The target is subunit A of the ferrous iron (Fe2) transporter FeoAB from Gammaproteobacteria, a family of proteins that helps bacteria take up iron; the sequence used here may be only one domain of it. The binder is a minibinder of 74 residues, altered by one or more mutations per round and always compared with the best version so far, the baseline. Both the structures and the verdicts are computed: they report how a prediction model sees the interface, and no laboratory has tested them.

Target sequence: MTSQPLNSIPVGHKVRLNAIQGGRQLTRRLLALGISLGSEFEVINHRDHGVVVAREQNRVALGSGIASKLSVELLD
Starting binder: DLQKIYKAIQKYLRKEYGEDVYILIDDEYPFPIIVEINGKILFSKKFEIKDGILYLPLYNEKNEEVLKLEIKLN

The predicted pose of the binder on its target:
């Protein structure tokens, strides 16, 4: 009930990452940017090609295919 | 380590080019380092660290080297 794809989250909301529907390579790349299961971050922008998220001082642009593979829980 | 490298690149680019700088992750770009600066996507094919300085050549979509970053990792 509480999990939904990252690309469905409106700008300005904080989320927690619950699941990654991808292989080990995607998981490792996300981890290198500080994004792993249980990570909390904010959606700061939506683009034609994806979602921009922020965690602390890091901003990461996630393509639409990748954003749809990230299942998140709204925190606010 | 890739996490340290990403952090240094983001910090450097934000200082030099402002707020419209992002590290990009996308299925369509298989390069290890992809950055977006003011909507312009640049690719790295490889990077090198010598004496605490990260050397990062960046290429445009036409595979032309358009920028070469030298970032102190302090």
């Amino acid at each position: 009930m509480t999990s939904q794809p990252l690309n469905s989250i409106p700008v300005g909301h904080k989320v927690r990452l619950n699941a990654i529907q991808g292989g080990r390579q995607l998981t490792r790349r996300l981890l290198a940017l500080g994004i792993s299961l249980g990570s909390e971050f904010e959606v700061i922008n939506h683009r034609d090609h994806g979602v921009v998220v922020a965690r602390e001082q890091n901003r990461v642009a996630l393509g639409s295919g990748i954003a749809s593979k990230l299942s998140v829980e709204l925190l606010d | 380590d890739l996490q340290k490298i990403y952090k240094a690149i983001q910090k450097y680019l934000r200082k030099e080019y402002g707020e419209d700088v992002y590290i990009l992750i996308d299925d369509e770009y298989p390069f290890p380092i992809i950055v977006e600066i003011n909507g312009k996507i640049l690719f790295s094919k490889k990077f090198e660290i010598k004496d605490g300085i990260l050397y990062l050549p960046l290429y445009n979509e036409k595979n032309e080297e358009v920028l070469k970053l030298e970032i102190k990792l302090n």

The target site combines two kinds of surface. One is helical: Leu26, Arg29, Leu30, Leu31, Ala32 and Leu33, with Ile66 and Lys69 on another helix. The other is built from strands, chiefly Asn58 to Gly63, with Arg47 and Val52 nearby. Gly34, Glu56 and Gln57 lie in loops. The site is therefore greasy in places, with several positive charges around it. On the binder, the regions to follow are the first helix, the first strand (around residues 22 to 25) and the loop after it. The starting binder has no reliably predicted placement on the target, so its contacts cannot be described.

Round 1 combines four mutations in the binder: Tyr6 to Val and Arg14 to His on the first helix, Asp27 to Ala in the loop, and Glu36 to Arg on the second strand. Together they are predicted to be damaging, and the starting binder remains the baseline. Neither version has a dependable pose, so no contact explains the loss. One general point is that two of the mutations remove acidic side chains, which may be unhelpful near a target site rich in arginine.

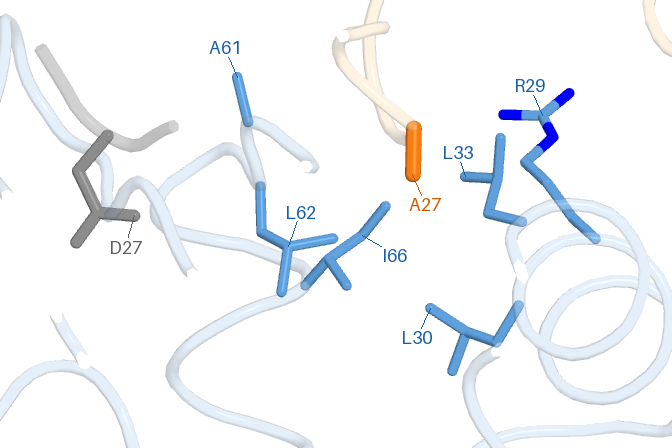
Asp27 to Ala, with the old binder laid onto the new pose: old side chain gray, new one orange, and target residues Arg29, Leu30, Leu33, Ala61, Leu62 and Ile66 blue. These views use one predicted model apiece and draw its polar contacts as dashes; the discussion ignores those that don't recur across predictions.

Round 2 brings Tyr6 to Ser and Gln10 to Phe on the helix, with Ile23 to Leu on the first strand. The predicted gain is large, and this version becomes the baseline. The binder now has a defined pose. Ser6 hydrogen-bonds to the backbone of the target's Ala32, Phe10 lies against Gln57, Asn58 and Arg59, and Leu23 nestles against Leu33, Asn58 and Val60. The backbone of Leu23 also pairs with that of Arg59 and Ala61. Greasy side chains probably suit this surface, but the three mutations arrive together and none can claim the gain.

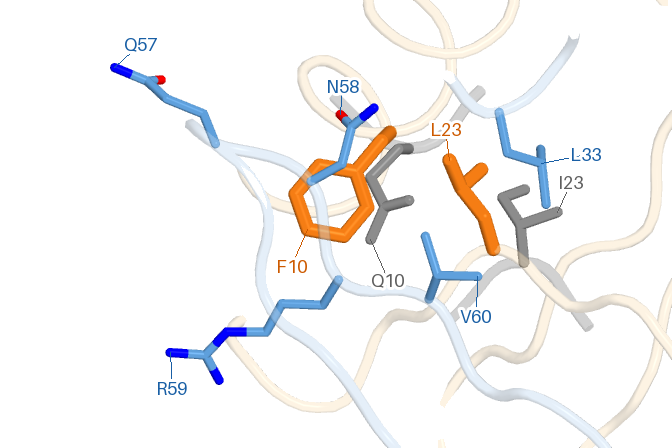
Ile23 to Leu and Gln10 to Phe, beside target residues Leu33, Gln57, Asn58, Arg59 and Val60.

Round 3 tests a single mutation, Leu23 to Val. It is predicted to weaken binding severely, so Leu23 stays. The model no longer places the binder with confidence, and the contacts with Leu33, Asn58 and Val60 go, along with the backbone pairing. Valine is the shorter side chain and probably fills the space beside these residues less well.

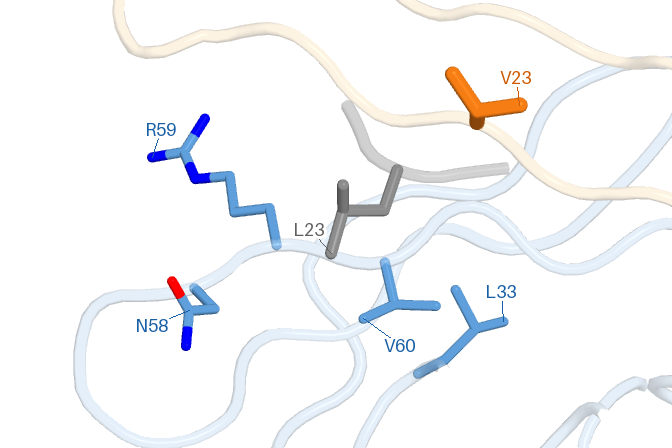
Leu23 to Val, beside target residues Leu33, Asn58, Arg59 and Val60.

Round 4 changes Ile25, two residues further along the same strand, to Leu. The mutation is predicted to be advantageous and enters the baseline. Before and after, residue 25 sits among the target's Arg29, Leu30, Leu33, Leu62 and Ile66, while its backbone pairs with Ala61 and Gly63. The listed contacts are identical, so they do not account for the gain. The two side chains are equal in size and differ only in branching, so a better fit of shape is a plausible reading.

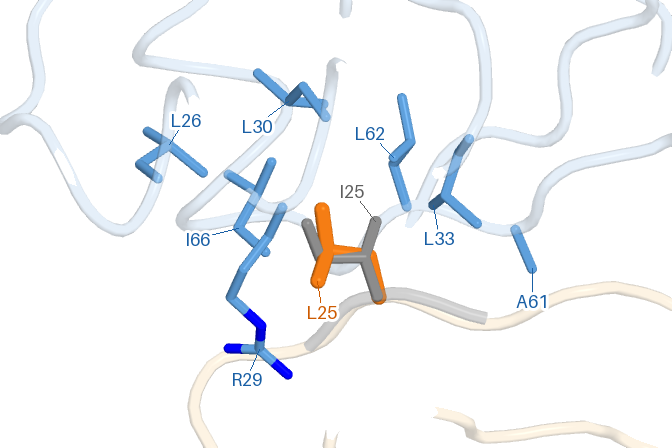
Ile25 to Leu, beside target residues Leu26, Arg29, Leu30, Leu33, Ala61, Leu62 and Ile66.

Round 5 joins Arg14 to Tyr, Leu24 to Trp and Phe31 to Tyr. The predicted effect is strongly negative, and the baseline is unchanged. Arg14 had been close to the target's Arg59, a meeting of like charges, yet Tyr14 makes only slight contact there. Residue 24 rests on Ala61 either way. The backbone hydrogen bond from residue 31 to Arg29 disappears, as does the contact between Leu23 and Val60. Tryptophan's bulk may disturb the strand, though the combination leaves this unproven.

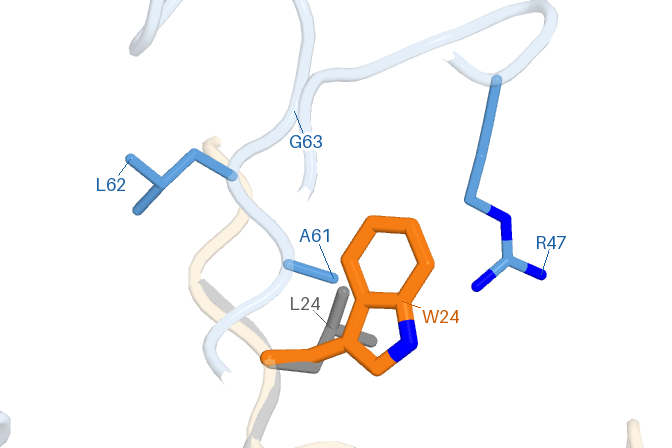
Leu24 to Trp, beside target residues Arg47, Ala61, Leu62 and Gly63.

Round 6 replaces Leu2, near the start of the first helix, with Met. This is a predicted gain, and Met2 joins the baseline. Both side chains lie against the target's Ala32, so the local contact hardly changes. Elsewhere, the binder's Asp27 now forms a salt bridge with Lys69. That pairing of opposite charges may contribute, although its link to a mutation at residue 2 is unclear.

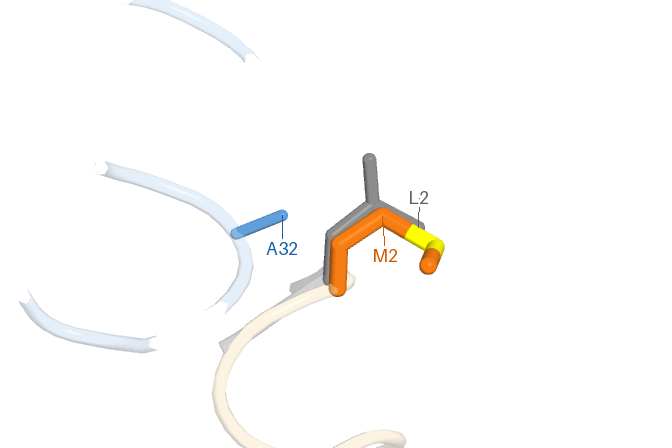
Leu2 to Met, beside target residue Ala32.

Round 7 makes three mutations: Phe10 to Gln, Arg14 to Ile and Tyr29 to Leu. They are predicted to be highly damaging as a set, and the baseline holds. The confident pose is lost, and with it Phe10's contact with Gln57, Asn58 and Arg59 and the backbone hydrogen bond from Tyr29 to the target's Arg29. Losing the aromatic ring at residue 10 is a likely contributor, but the other two mutations may share the blame.

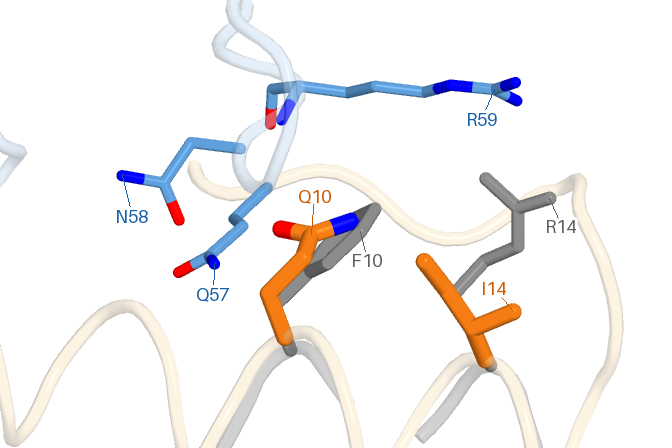
Phe10 to Gln and Arg14 to Ile, beside target residues Gln57, Asn58 and Arg59.

Round 8 trims Leu24 to Val. The mutation is predicted to strengthen binding, and Val24 is carried forward. The new side chain touches the target's Ala61 only lightly, where Leu24 had rested firmly on it, and Leu23 loses its contact with Val60. In exchange, the backbone of Phe31 hydrogen-bonds to Arg29. Contacts alone make an uncertain case for the gain; a smaller side chain may simply sit more comfortably here.

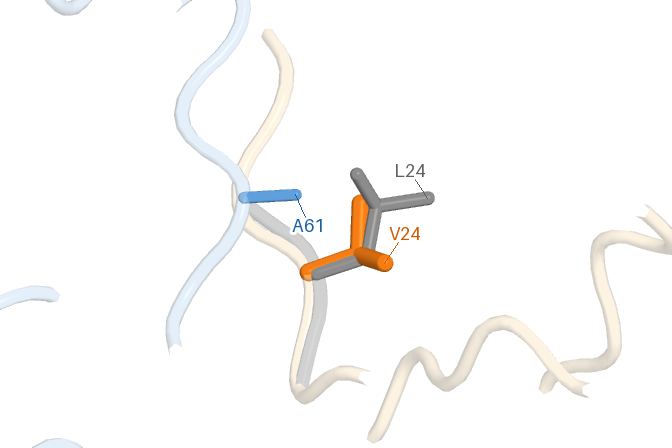
Leu24 to Val, beside target residue Ala61.

Round 9 takes Tyr22, at the start of the first strand, to Phe. It is predicted to be tolerated, with essentially no change, and the baseline keeps Tyr22. Either ring lies against the target's Val52 and Arg59. The only difference is the hydroxyl group, which therefore appears to matter little.

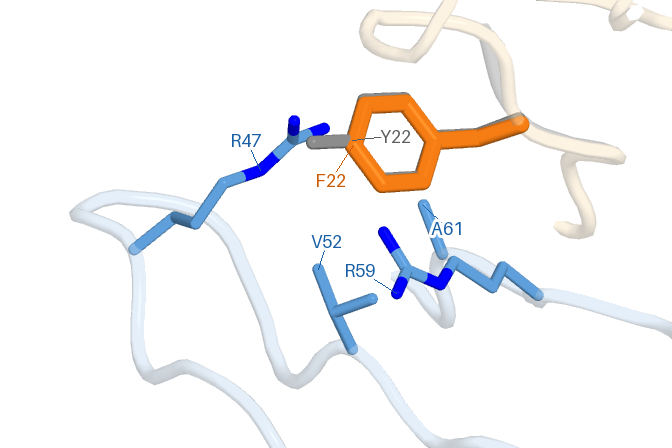
Tyr22 to Phe, beside target residues Arg47, Val52, Arg59 and Ala61.

Round 10 repeats Tyr22 to Phe and adds Lys7 to Ser and Leu25 to Ala. The trio is predicted to be neutral, so the baseline is kept. Ser7 exchanges a salt bridge with Glu56 for a hydrogen bond to Asn58. Ala25 gives up the side-chain contacts with Arg29, Leu30, Leu33, Leu62 and Ile66 but keeps its backbone pairing, and Leu23 regains Val60. The surviving backbone pairing may cushion the loss of side chain, or one mutation may offset another.

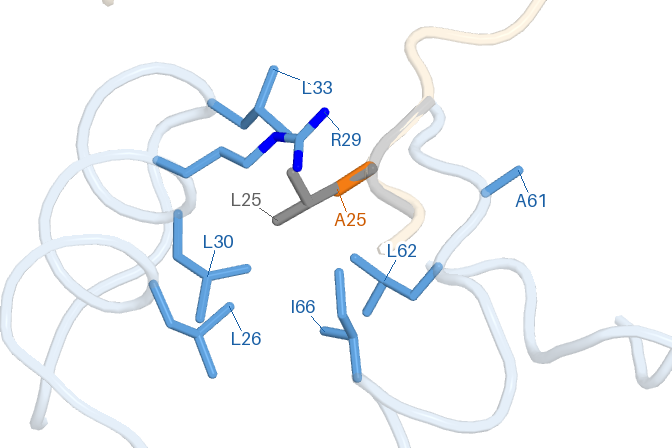
Leu25 to Ala, beside target residues Leu26, Arg29, Leu30, Leu33, Ala61, Leu62 and Ile66.

Round 11 puts Leu25 to Ala in different company: Ser6 to Ala, Ile41 to Lys and Ile49 to Val. Here the prediction is a loss, and the baseline stands. Ala6 cannot make the side-chain hydrogen bond to the backbone of Ala32, and Ala25 again surrenders its greasy contacts. Residues 41 and 49 have no steady contact with the target before or after. The lost hydrogen bond is one plausible cause, but the round does not separate it from the rest.

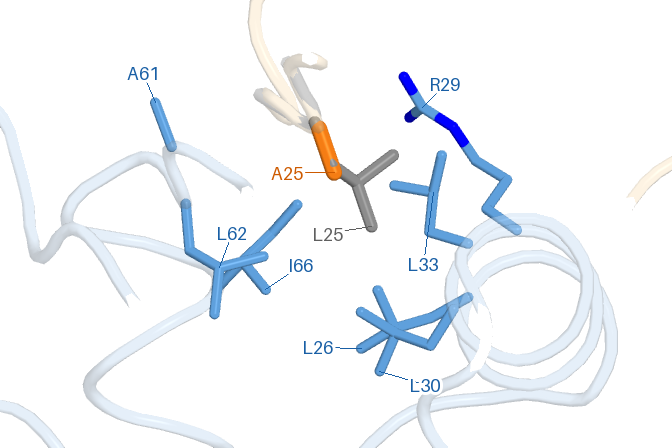
Leu25 to Ala in this second combination, beside target residues Leu26, Arg29, Leu30, Leu33, Ala61, Leu62 and Ile66.

Round 12 combines Lys7 to Ser, Leu23 to Val and Glu36 to Arg. The predicted loss is large, and none of the three is kept. The pose is no longer reliable. Gone are the salt bridges from Lys7 to Glu56 and from Glu36 to Arg47, together with Leu23's contacts and backbone pairing. Leu23 to Val was severely damaging by itself in round 3, so it probably weighs heavily here; placing Arg36 near the target's Arg47 would also set like charges together.

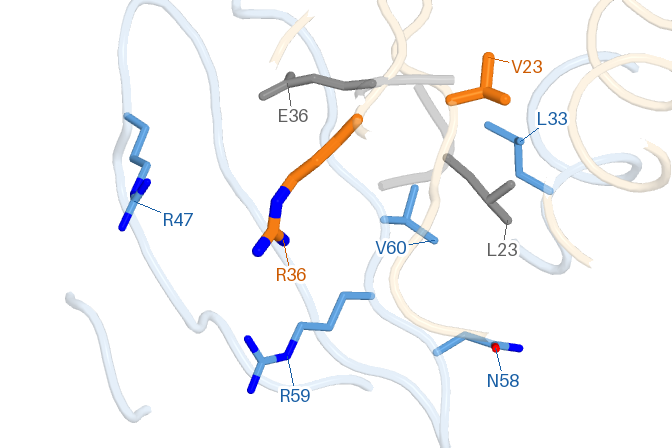
Leu23 to Val and Glu36 to Arg, beside target residues Leu33, Arg47, Asn58, Arg59 and Val60.

Round 13 changes Leu25 to Tyr on its own. It is predicted to be damaging, and Leu25 remains. Tyr25 keeps every earlier contact and even adds Leu26, while Leu23 regains Val60, but the backbone hydrogen bond from Tyr29 to the target's Arg29 is lost. More contact is evidently not enough; the larger, partly polar side chain may fit this greasy spot less well.

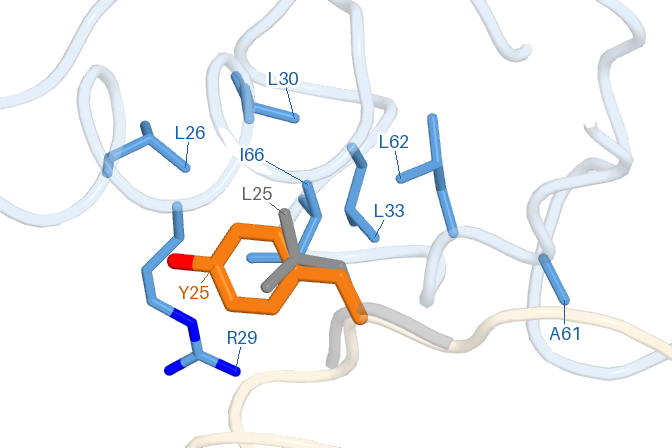
Leu25 to Tyr, beside target residues Leu26, Arg29, Leu30, Leu33, Ala61, Leu62 and Ile66.

Round 14 gathers Lys4 to Arg, Lys7 to Ser, Ile34 to Val and Tyr59 to Arg. Their combined effect is predicted to be positive, and all four enter the baseline. Ser7 trades the salt bridge with Glu56 for a hydrogen bond to Asn58. Leu23 touches Val60 again, while Asp27 leaves Ile66. Residues 4 and 59 have no steady contact with the target, and residue 34 had only a slight one, with Arg29. The contacts do not reveal which mutation helps.

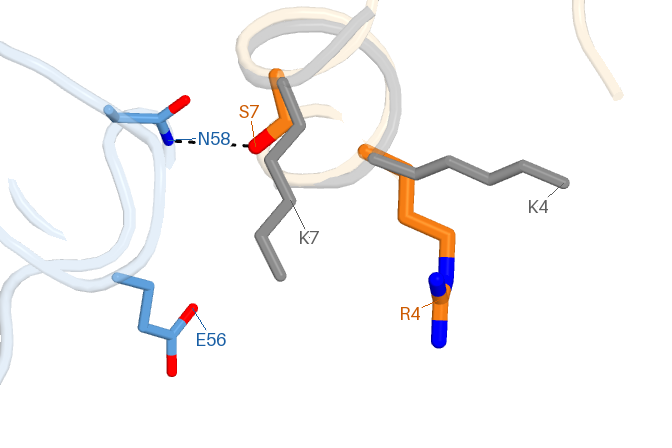
Lys7 to Ser and Lys4 to Arg, beside target residues Glu56 and Asn58.

Round 15 tries Glu19 to Asp, Tyr22 to Phe and Pro30 to Leu. The set is predicted to be tolerated, with no real change, and the baseline stays put. Residue 19 still only grazes Arg59, and residue 30 only grazes Arg29. Phe22 keeps Val52 and Arg59 and adds Ala61. The loop gains a backbone hydrogen bond from Asp26 and a salt bridge from Asp27, both to Arg29, yet these bring no predicted benefit overall.

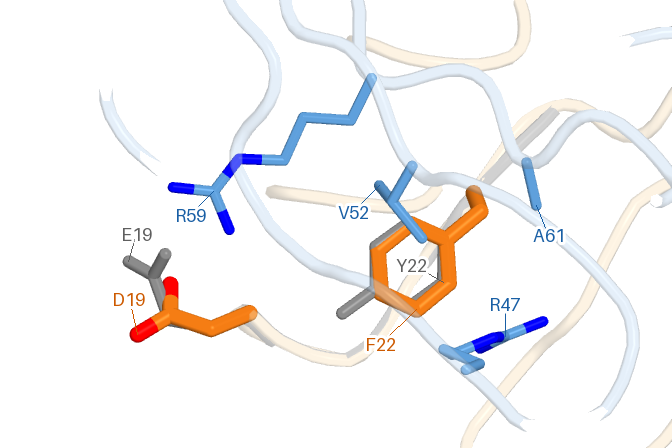
Tyr22 to Phe and Glu19 to Asp, beside target residues Arg47, Val52, Arg59 and Ala61.

Round 16 converts Ser6 to Asp. The mutation is predicted to weaken binding, and Ser6 is retained. The hydrogen bond to the backbone of Ala32 gives way to contact with Leu33, and Tyr29 loses its backbone hydrogen bond to Arg29. A charged side chain against a greasy leucine is probably a poor exchange.

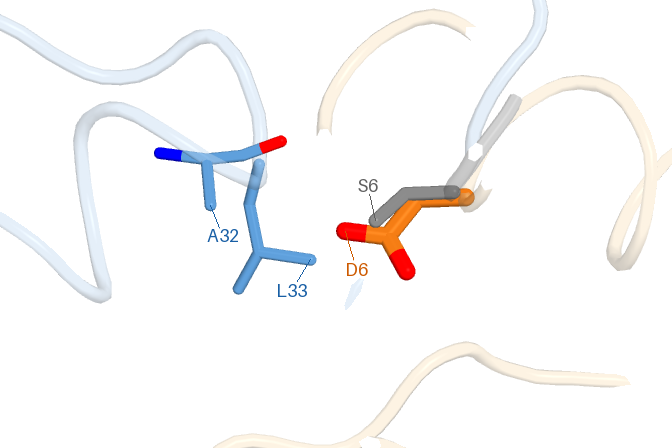
Ser6 to Asp, beside target residues Ala32 and Leu33.

Round 17 alters four residues: Leu23 to Phe, Asp26 to Ser, Pro30 to Tyr and Phe31 to Trp. The predicted effect is strongly negative, and the baseline is unchanged. Phe23 keeps Leu33, Val60 and the backbone pairing but loses Asn58. Ser26 touches Gly63 only lightly, Trp31 has no steady contact, and Ser7 loses its hydrogen bond to Asn58. The bulkier ring at residue 23 may force a shift, though three other mutations cloud the reading.

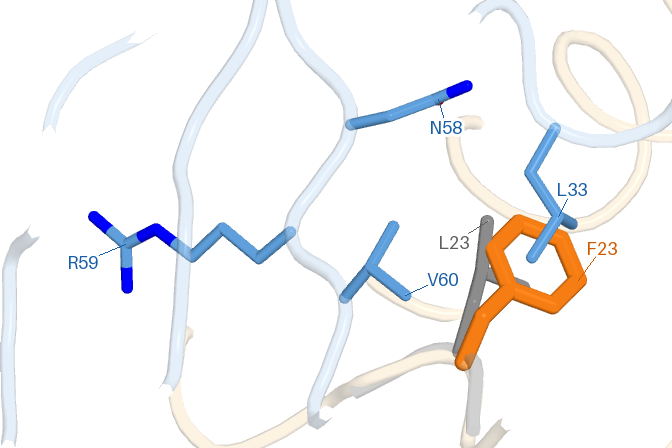
Leu23 to Phe, beside target residues Leu33, Asn58, Arg59 and Val60.

The overall best is the version reached in round 14, predicted to bind far better than the starting binder and now with a confident pose.

Final binder: DMQRISSAIFKYLRKEYGEDVYLVLDDEYPFPIVVEINGKILFSKKFEIKDGILYLPLRNEKNEEVLKLEIKLN

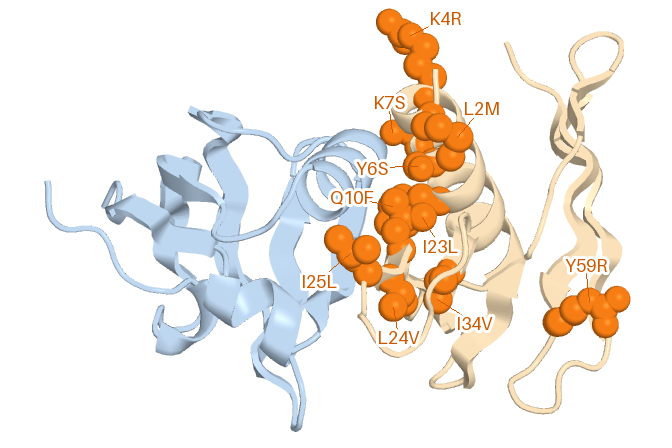
The whole final complex, with the target pale blue, the binder pale orange, and the side chains that differ from the start shown as orange spheres.

What this target wants, according to the predictions, is a binder strand that pairs with its own strand from Arg59 to Gly63 and offers greasy side chains of the right size. Residue 23 is the clearest case: leucine is favored, valine alone is severely damaging, and phenylalanine fares badly in company. At residue 25, leucine is favored over isoleucine and tyrosine. Alanine is less settled there, neutral in one combination and damaging in another. Between them, residue 24 favors the smaller valine over leucine, and tryptophan appears only in a losing set.

On the helix, residue 6 favors a small side chain able to hydrogen-bond to the backbone of Ala32; aspartate is damaging alone, and alanine accompanies a loss. Phenylalanine at residue 10 seems to suit Gln57, Asn58 and Arg59, though it was never tested alone. Methionine is favored over leucine at residue 2, against Ala32. Residue 7 can meet the target as lysine, through Glu56, or as serine, through Asn58; serine belongs to the best version, but its own share is unknown. Residue 22 needs an aromatic ring, as far as was tested, and does not appear to need tyrosine's hydroxyl.

Charge deserves care. Glu36 faces Arg47 as a natural partner, and both sets that reverse its charge lose. Arg14 sits near Arg59 and looks like a weak point, yet histidine, tyrosine and isoleucine there all came in losing combinations, so no better choice is established. The predictions thus favor keeping the strand pairing, matching greasy side chains by shape rather than sheer size, and placing acidic groups near the target's arginines. They advise against shortening residue 23, enlarging residue 25, or putting a charge at residue 6.